The binder covers a surface made mostly of β-strands and their adjoining loops, where exposed backbone, hydrophobic side chains and charged groups lie close together. The target is single-stranded DNA-binding protein from Treponema, and the binder is a 124-residue nanobody.

Target sequence: MNSITLHGKLVSDAQIFLVKTSAGEIPLVTFNAQDDGLPYQKSEPLIIEVHFLKAAASHIFDYLKKDKEIVVSGFLRQKKYETLENPNQERSKYYISAEYVTLCPKYTKMEEAK

Starting binder sequence: QVQLVESGGGLVQPGGSLRLSCVASGFTAPGVLITRMGWFRQAPGKEREGLSLITMSLNPTTSYSDSVKGRFTISRDNAKNTVYLQMNSLKPEDTAVYYCVADVLVETTEFQYWGQGTQVTVSS

In silico complex, binder last:
């Protein structure tokens, strides 16, 4: 059992799917989130895939564009895959199974006041 | 059970065209979702090479390796759970076994499936 909270931005626009269940269709929104770390820390950016499988996902999908600032909370999971760059090698990658995706507000009002 | 069945391989002359098809079946169970499909190839004596991917989302995106950009086109028929690889301007160096691949989400776990492969031979 684990818990993850990540504050970051979208690397690119999100993707949306409809997942068929016995009770109907549920939206699945996926995106890559980038966390650059704290401004005073020297670290490589963290890029991680996020899966948001909730009815609420369709309500926020239109806002999930490249560079959108978000907070994700959920659980860390692992999958196996092959990439176009390394097609002969089976690899594993972590992703966040999100419980919540929160849209961060813009601070444009403060910038305009200056 | 998810299965991938490729078709459309064969012998073609240099400069010719082929269209590969991959039908995904066995994903009708609740909670099963194909998220991406694509094509890889492996030439004799070489490592497997990724060629193209398409997302199976409502807002699909595509990607291509540099070796096939402008000559190969990936597409999808949503109604048939089928992806295609249109291969134009074929060269002898395109001779390989071509594999279909799919990323499949089963509830919260993602799995990757591979087809058996189909032979493409480009020769005069």
């Amino acid at each position: 059992m684990n818990s993850i909270t990540l504050h970051g931005k979208l690397v690119s626009d999100a993707q949306i799917f409809l997942v068929k269940t016995s009770a109907g269709e549920i939206p699945l929104v996926t995106f890559n989130a980038q966390d650059d770390g704290l401004p005073y820390q020297k670290s490589e950016p963290l890029i991680i895939e996020v899966h948001f499988l909730k009815a609420a996902a369709s309500h926020i999908f239109d806002y999930l564009k490249k560079d959108k600032e978000i907070v994700v909370s959920g659980f860390l999971r692992q999958k196996k895959y092959e990439t176009l760059e390394n097609p002969n090698q089976e690899r594993s990658k972590y992703y966040i199974s999100a419980e919540y995706v929160t849209l961060c507000p813009k601070y444009t009002k403060m910038e305009e006041a200056k | 059970q998810v299965q991938l069945v490729e078709s459309g391989g064969g012998l073609v002359q240099p400069g010719g065209s082929l269209r590969l098809s991959c039908v995904a079946s066995g994903f009708t169970a609740p909670g099963v979702l194909i998220t991406r499909m694509g094509w890889f190839r492996q030439a004799p004596g070489k490592e497997r090479e990724g060629l193209s991917l398409i997302t199976m989302s409502l807002n699909p995106t595509t990607s291509y390796s540099d070796s096939v950009k402008g000559r190969f086109t990936i597409s999808r028929d949503n109604a048939k759970n089928t992806v295609y690889l249109q291969m134009n301007s074929l060269k002898p160096e395109d001779t390989a076994v071509y594999y279909c691949v799919a990323d499949v989400l089963v509830e919260t776990t993602e799995f990757q499936y591979w087809g058996q492969g189909t032979q493409v031979t480009v020769s005069s």

Numbering runs sequentially along each chain and follows no antibody scheme. All structures and effects on binding here are computed, so they are plausible estimates and not measurements.

The L53D, N59S variant is compared with the starting design, and its predicted binding is worse. In CDR2, binder Asn59 hydrogen bonds to the backbone of target Ala14 and Ile16, which the shorter serine probably cannot reach. Binder position 53 has no steady contact either way, though the new aspartate may share the blame.

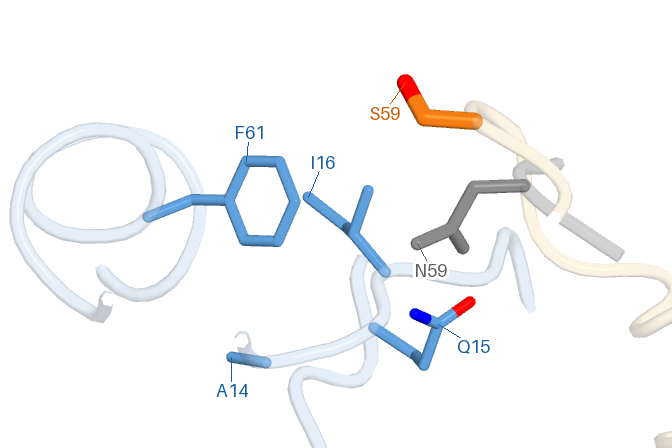
N59S beside target Ala14, Gln15 and Ile16, with the old side chain gray, the new one orange and target residues blue. Here and below, any dashes link polar atoms that lie close in one sampled model; only those that persist from model to model count as bonds in the text.

Swap in P30K, T35A and T55E, and the binder is predicted to end up far weaker. The original residues rest against target Thr21, Phe17 and Gln15 respectively, and binder Thr55 also hydrogen bonds to that glutamine. The variant cannot be placed reliably, so the damage cannot be traced to any one contact.

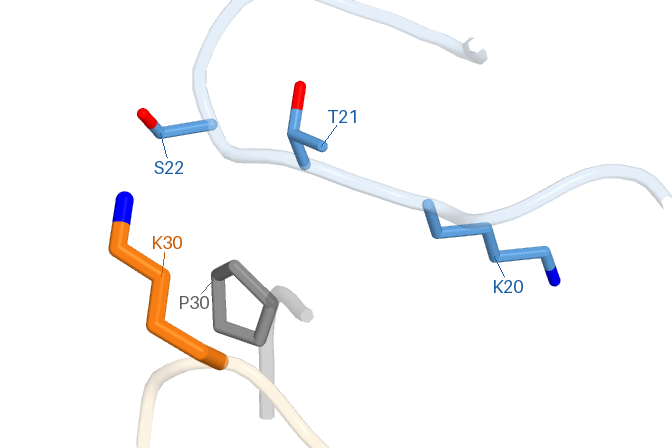
P30K laid onto the earlier pose, near target Lys20, Thr21 and Ser22.

For T55V with T108I, the takeaway is that predicted binding improves. Binder Val55 gives up the hydrogen bond to target Gln15 but lies against both Gln15 and Phe17. In CDR3, Ile108 keeps a backbone hydrogen bond to target Tyr95 and adds contact with target Arg77, while binder Arg36 gains a salt bridge to target Glu49. Added nonpolar contact may explain the gain, and this variant becomes the current lead.

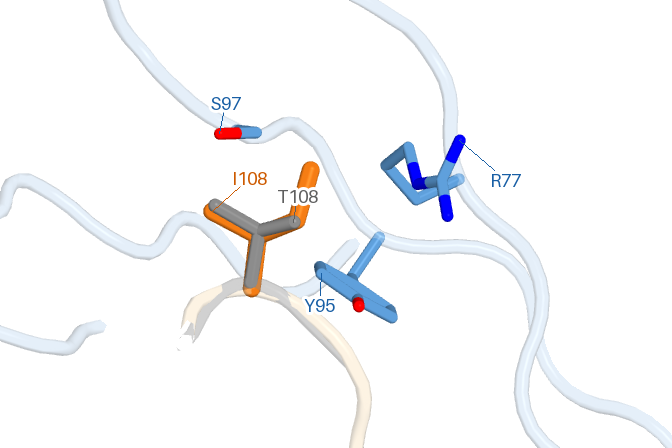
T108I with target Arg77, Tyr95 and Ser97.

Introduced into the current lead, P30Q and S57R are a large setback for predicted binding. Binder Pro30 touches target Thr21, and binder Ser57 nestles against target Gln15 and Phe17, hydrogen bonding to the former. Arginine may be too large for that space, but there is no dependable pose to confirm it.

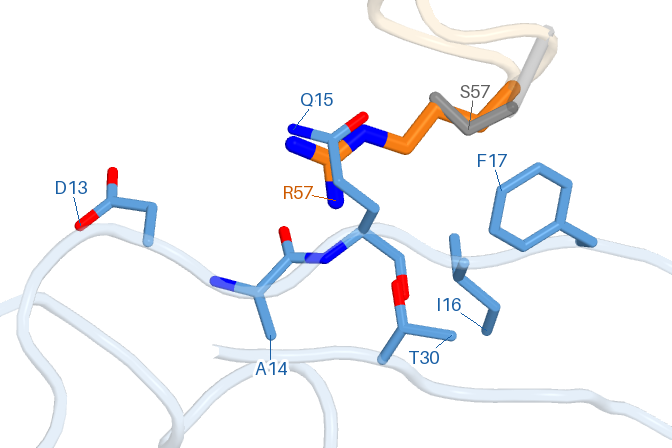
S57R laid onto the earlier pose, near target Gln15, Ile16 and Phe17.

Set against the current lead, G31R, R36Q and L105F give worse modelled binding. Binder Arg31 keeps the backbone bond to target Lys20 and reaches target Val19, while binder Phe105 meets target Leu28. Binder Gln36, however, loses the salt bridge to target Glu49, which may outweigh the added packing.

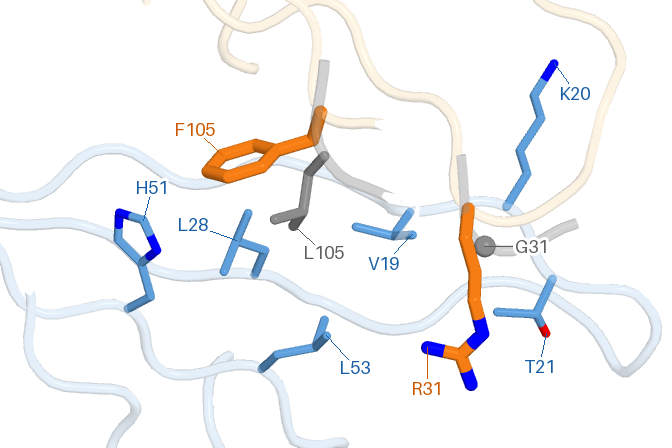
G31R and L105F with target Val19, Lys20, Leu28 and His51.

With N59L and I108E swapped in, the binder is expected to be far weaker. Binder Leu59 reaches target Phe61, but its side chain cannot hydrogen bond to the backbone of target Ala14 and Ile16, a likely cost. Binder Glu108 keeps the backbone bond to target Tyr95 and trades packing against target Arg77 for a hydrogen bond to target Ser97.

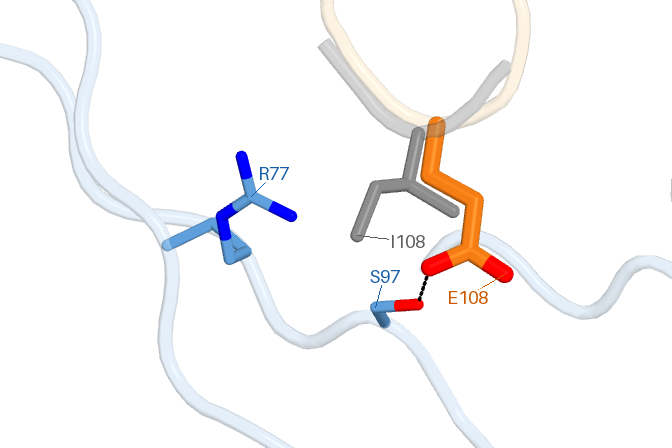
I108E with target Arg77 and Ser97.

The verdict on L33V, R36E and L105Y is that predicted binding deteriorates. Binder Val33 still touches target Phe17 and Val19, and binder Tyr105 settles against target Leu28 and His51, which leucine only grazed. Reversing the charge at binder position 36 removes the bridge to target Glu49, a plausible cause. Contacts from binder Ile108 to target Arg77 and binder Gln112 to target Tyr81 also disappear.

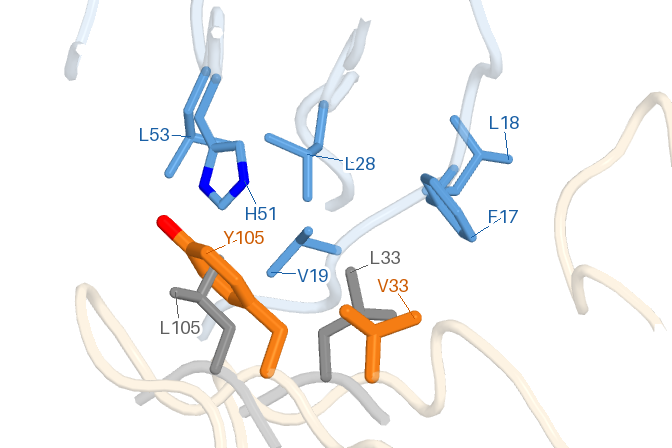
L33V and L105Y with target Phe17, Val19, Leu28 and His51.

Introduced together, L33V, R36V and L105Y are a setback for modelled binding. Binder Val33 and Tyr105 sit as in the previous variant, and the contacts with target Glu49 and Arg77 are again lost. Since neutral valine also fares poorly, the missing arginine may matter more than its replacement, though the shared edits could be responsible.

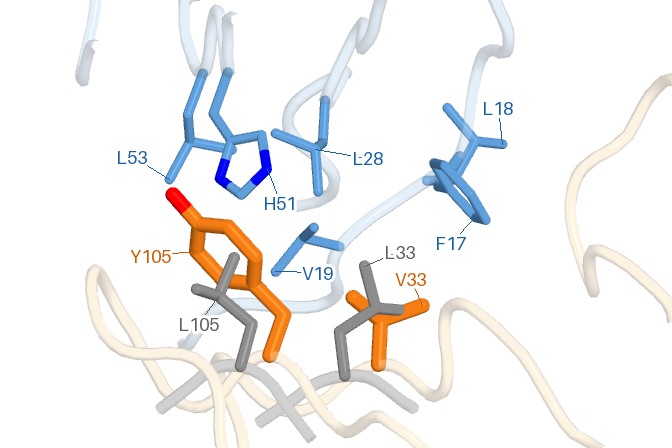
L33V near target Phe17 and Val19, and L105Y near target Leu28 and His51.

The D103T, F111R, Q112N variant is weighed against the current lead, and its predicted binding is better. Binder Arg111 forms a salt bridge with target Glu82, where phenylalanine had no lasting contact. Binder Asn112 exchanges glutamine's packing against target Tyr81 for hydrogen bonds with target Glu82 and contact with target Leu84, which binder Thr103 just brushes.

The pose shifts, bringing binder Leu53 and Val101 onto target Leu84 and binder Asn59 onto target Phe61. Binder Leu33 leaves target Val19, and binder Arg36 parts from both target Glu49 and the like-charged Lys79. The new hold around target Glu82 and Leu84 appears to outweigh the losses, and this variant becomes the current lead.

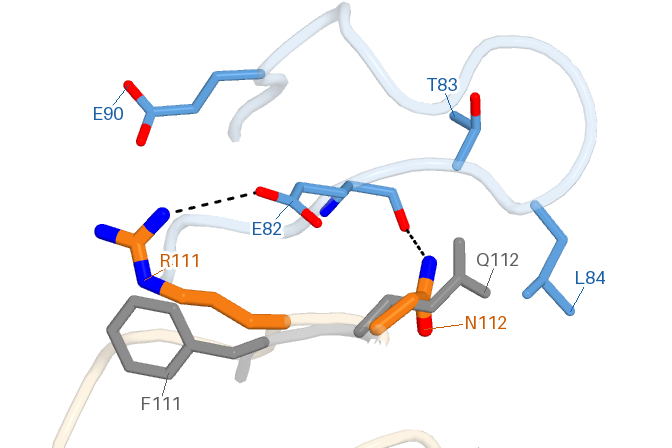
Q112N and F111R with target Glu82, Thr83 and Leu84, the old binder laid onto the new pose.

Swap in T35N, S57W and I108E, and the binder comes out far weaker in the prediction. Beforehand, binder Thr35 and Ser57 both lie against target Phe17, and the backbone of binder Ile108 pairs with that of target Lys80. Crowding by tryptophan is plausible, but no reliable pose emerges to show it.

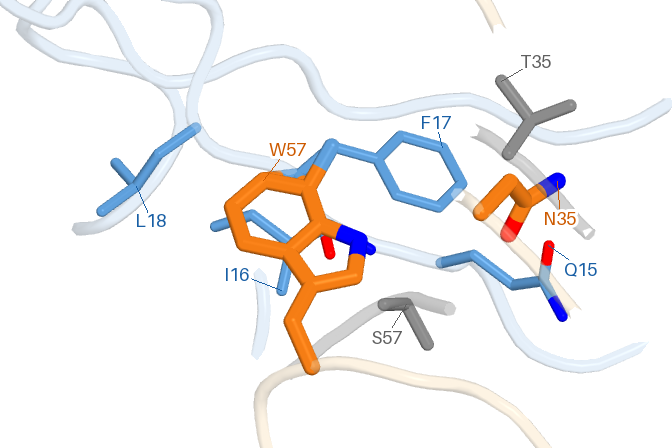
S57W and T35N with target Gln15, Ile16 and Phe17.

For P30Y, S57M and N112V, the upshot is that computed binding deteriorates sharply. The edits enlarge the side chains facing target Thr21 and Gln15, and remove the amide that bonds to the backbone of target Glu82. Any of these could matter, and the variant's placement is too uncertain to separate them.

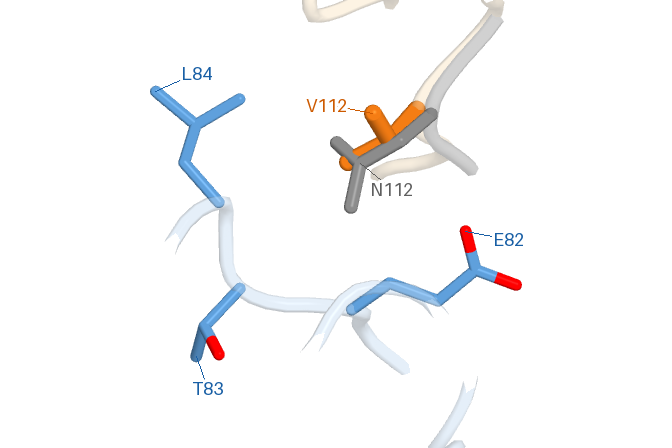
N112V with target Glu82, Thr83 and Leu84.

In the current lead, M56L and R111F are a step back for predicted binding. Binder position 56 only grazes target Phe17 either way, so the likelier cause is that binder Phe111 loses the salt bridge to target Glu82. Backbone bonds from binder Ile108 to target Lys80 and binder Glu110 to target Glu82 also go, suggesting that arginine helps hold CDR3 along this strand.

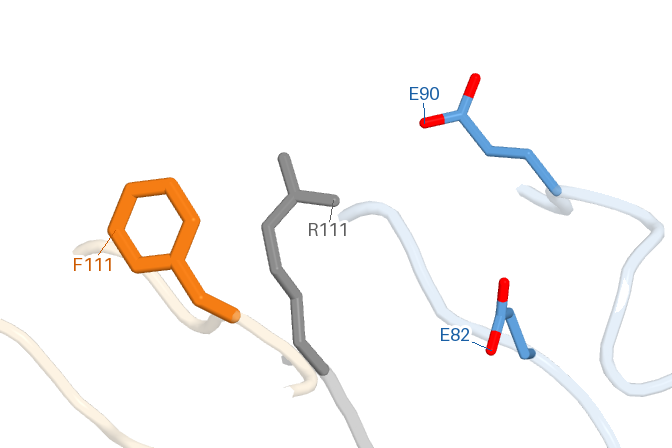
R111F with target Glu82 and Glu90.

Compared with the current lead, the M56L, R111F, N112Q variant has far worse predicted binding. It differs from the previous variant only at binder position 112, where glutamine loses asparagine's hydrogen bonds to target Glu82. Binder Leu53 and Val101 also come away from target Leu84. One extra methylene apparently puts the amide out of register.

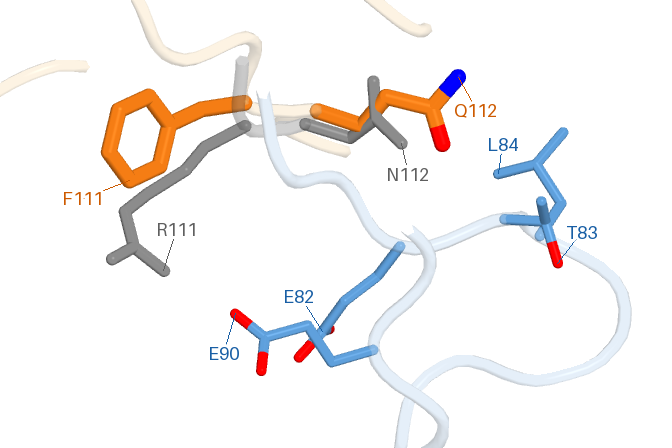
N112Q and R111F with target Glu82, Thr83 and Leu84.

Put in P60N, V101I and I108Y, and the binder is expected to end up weaker. Binder Ile101 still meets target Leu84, and binder Tyr108 keeps the backbone bond to target Lys80. Binder position 60 loses a faint touch on target Gln15, and neighbouring Asn59 leaves target Phe61. These small changes do not clearly explain the result.

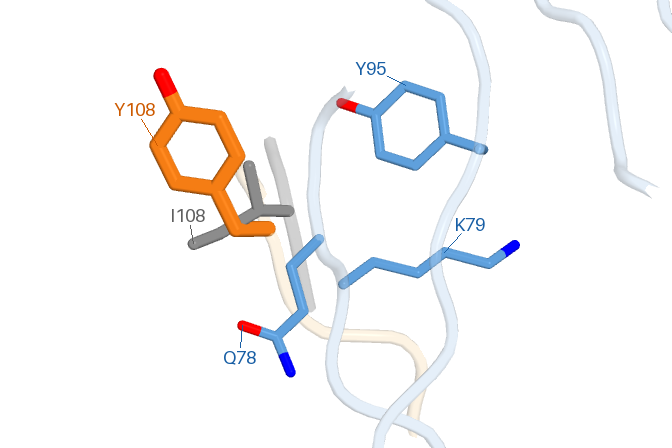
I108Y with target Gln78, Lys79 and Tyr95.

The takeaway for S57T with E110N is that modelled binding falls steeply. In the current lead, binder Glu110 forms a salt bridge with target Lys79, lies against target Tyr81 and pairs with the backbone of target Lys80 and Glu82. Asparagine removes that charge, while threonine adds a methyl group beside target Gln15 and Phe17. Either could hurt, but the variant has no trustworthy pose.

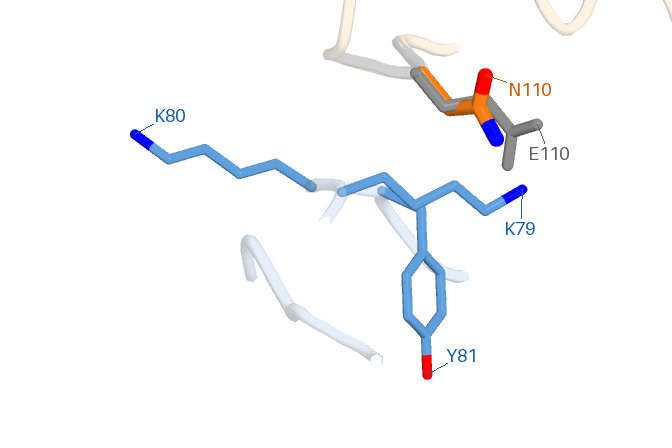
E110N with target Lys79, Lys80 and Tyr81.

Introduced into this binder, V55T and I108D are an improvement for predicted binding. Binder Thr55, the starting residue, regains its hydrogen bond to target Gln15 and gives up contact with target Phe17. Binder Asp108 keeps the backbone bond to target Lys80 and adds a salt bridge to target Arg77 and a hydrogen bond to target Tyr95. Elsewhere, binder Arg36, Asn59 and Glu110 gain contacts with target Leu84, Gln15 and Lys79 respectively. Matching polar partners probably helps, though neither edit is isolated, and this variant becomes the current lead.

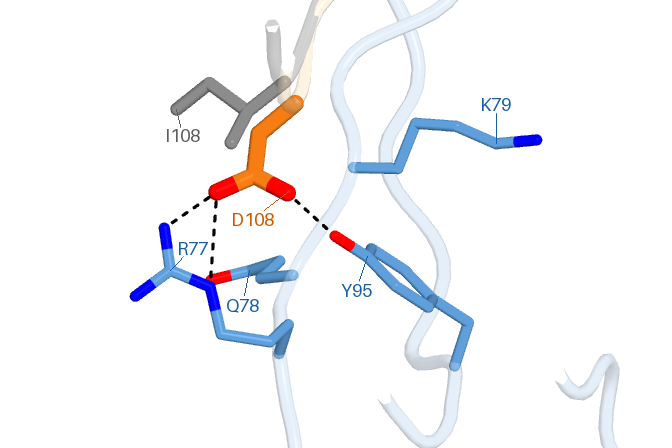
I108D with target Arg77, Lys79 and Tyr95.

The L105F, D108T, T109G variant is set against the current lead, and its computed binding is worse. Binder Phe105 gains packing against target Leu28 and His51, but binder Thr108 loses aspartate's bonds to target Arg77, Lys80 and Tyr95, probably the larger effect. Binder Gly109 makes only glancing contact and may loosen the loop.

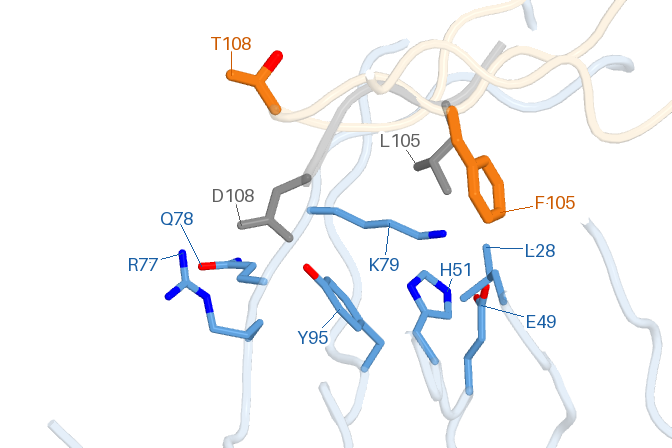
D108T and L105F with target Leu28, His51, Arg77 and Tyr95.

Swap in L33I, N59L and T61N, and the prediction is a weaker binder. Binder Ile33 adds contact with target Val19, while binder Asn61 makes no steady contact. Binder Leu59 stays against target Phe61 but loses the bonds to target Ala14, Gln15 and Ile16. Binder Ser57 gains a bond to the backbone of target Ile16, yet both it and Thr55 lose theirs to target Gln15, and binder Pro30 leaves target Thr21. Disruption of this polar network is the likely cost.

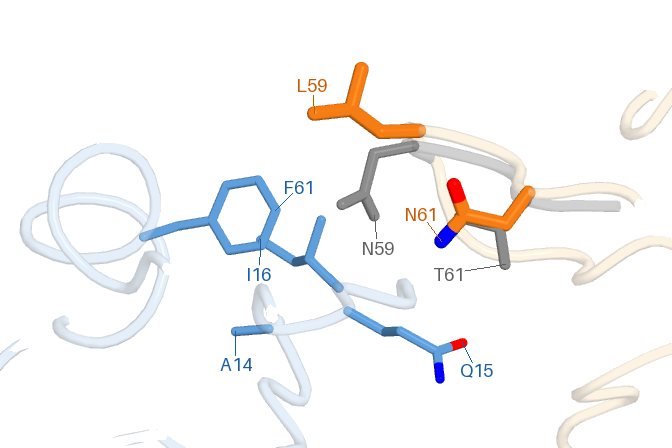
N59L and T61N with target Ala14, Gln15, Ile16 and Phe61.

The best design overall is the V55T, I108D variant, whose predicted binding is far better than that of the start and whose interface is modelled with confidence. Its net edits are D103T, T108D, F111R and Q112N.

Final binder sequence: QVQLVESGGGLVQPGGSLRLSCVASGFTAPGVLITRMGWFRQAPGKEREGLSLITMSLNPTTSYSDSVKGRFTISRDNAKNTVYLQMNSLKPEDTAVYYCVATVLVEDTERNYWGQGTQVTVSS

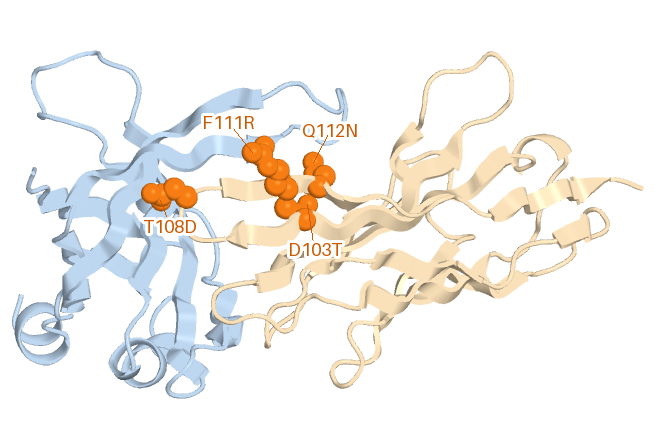
The whole final complex, with the target pale blue, the binder pale orange and side chains that differ from the start as orange spheres.

The predictions favor a binder that holds two stretches of this target. Along target Ala14 to Thr21, they favor small polar side chains in CDR2: Thr55 and Ser57 bonding to target Gln15, and Asn59 bonding to exposed backbone. Valine also appears workable at binder position 55. Binder Gly31 and Leu58 supply backbone pairing, binder Leu33 and Thr35 cover target Phe17, and binder Pro30 rests on target Thr21.

Along target Arg77 to Leu84, they favor complementary charge in CDR3, with Asp108 facing target Arg77, Glu110 facing target Lys79 and Arg111 beside target Glu82. The short amide of binder Asn112 suits the nearby backbone, and a largely hydrophobic group including binder Phe40, Leu53, Val101 and Trp114 surrounds target Leu84.

The predictions argue against enlarging binder Ser57, replacing Asn59 or Pro30, lengthening Asn112, or removing the charges at positions 108, 110 and 111, although most of this evidence comes from combined edits. Aromatic residues at binder position 105 add contact but appear only in variants predicted to be weaker, so extra packing seems a poor trade for well-placed hydrogen bonds and salt bridges.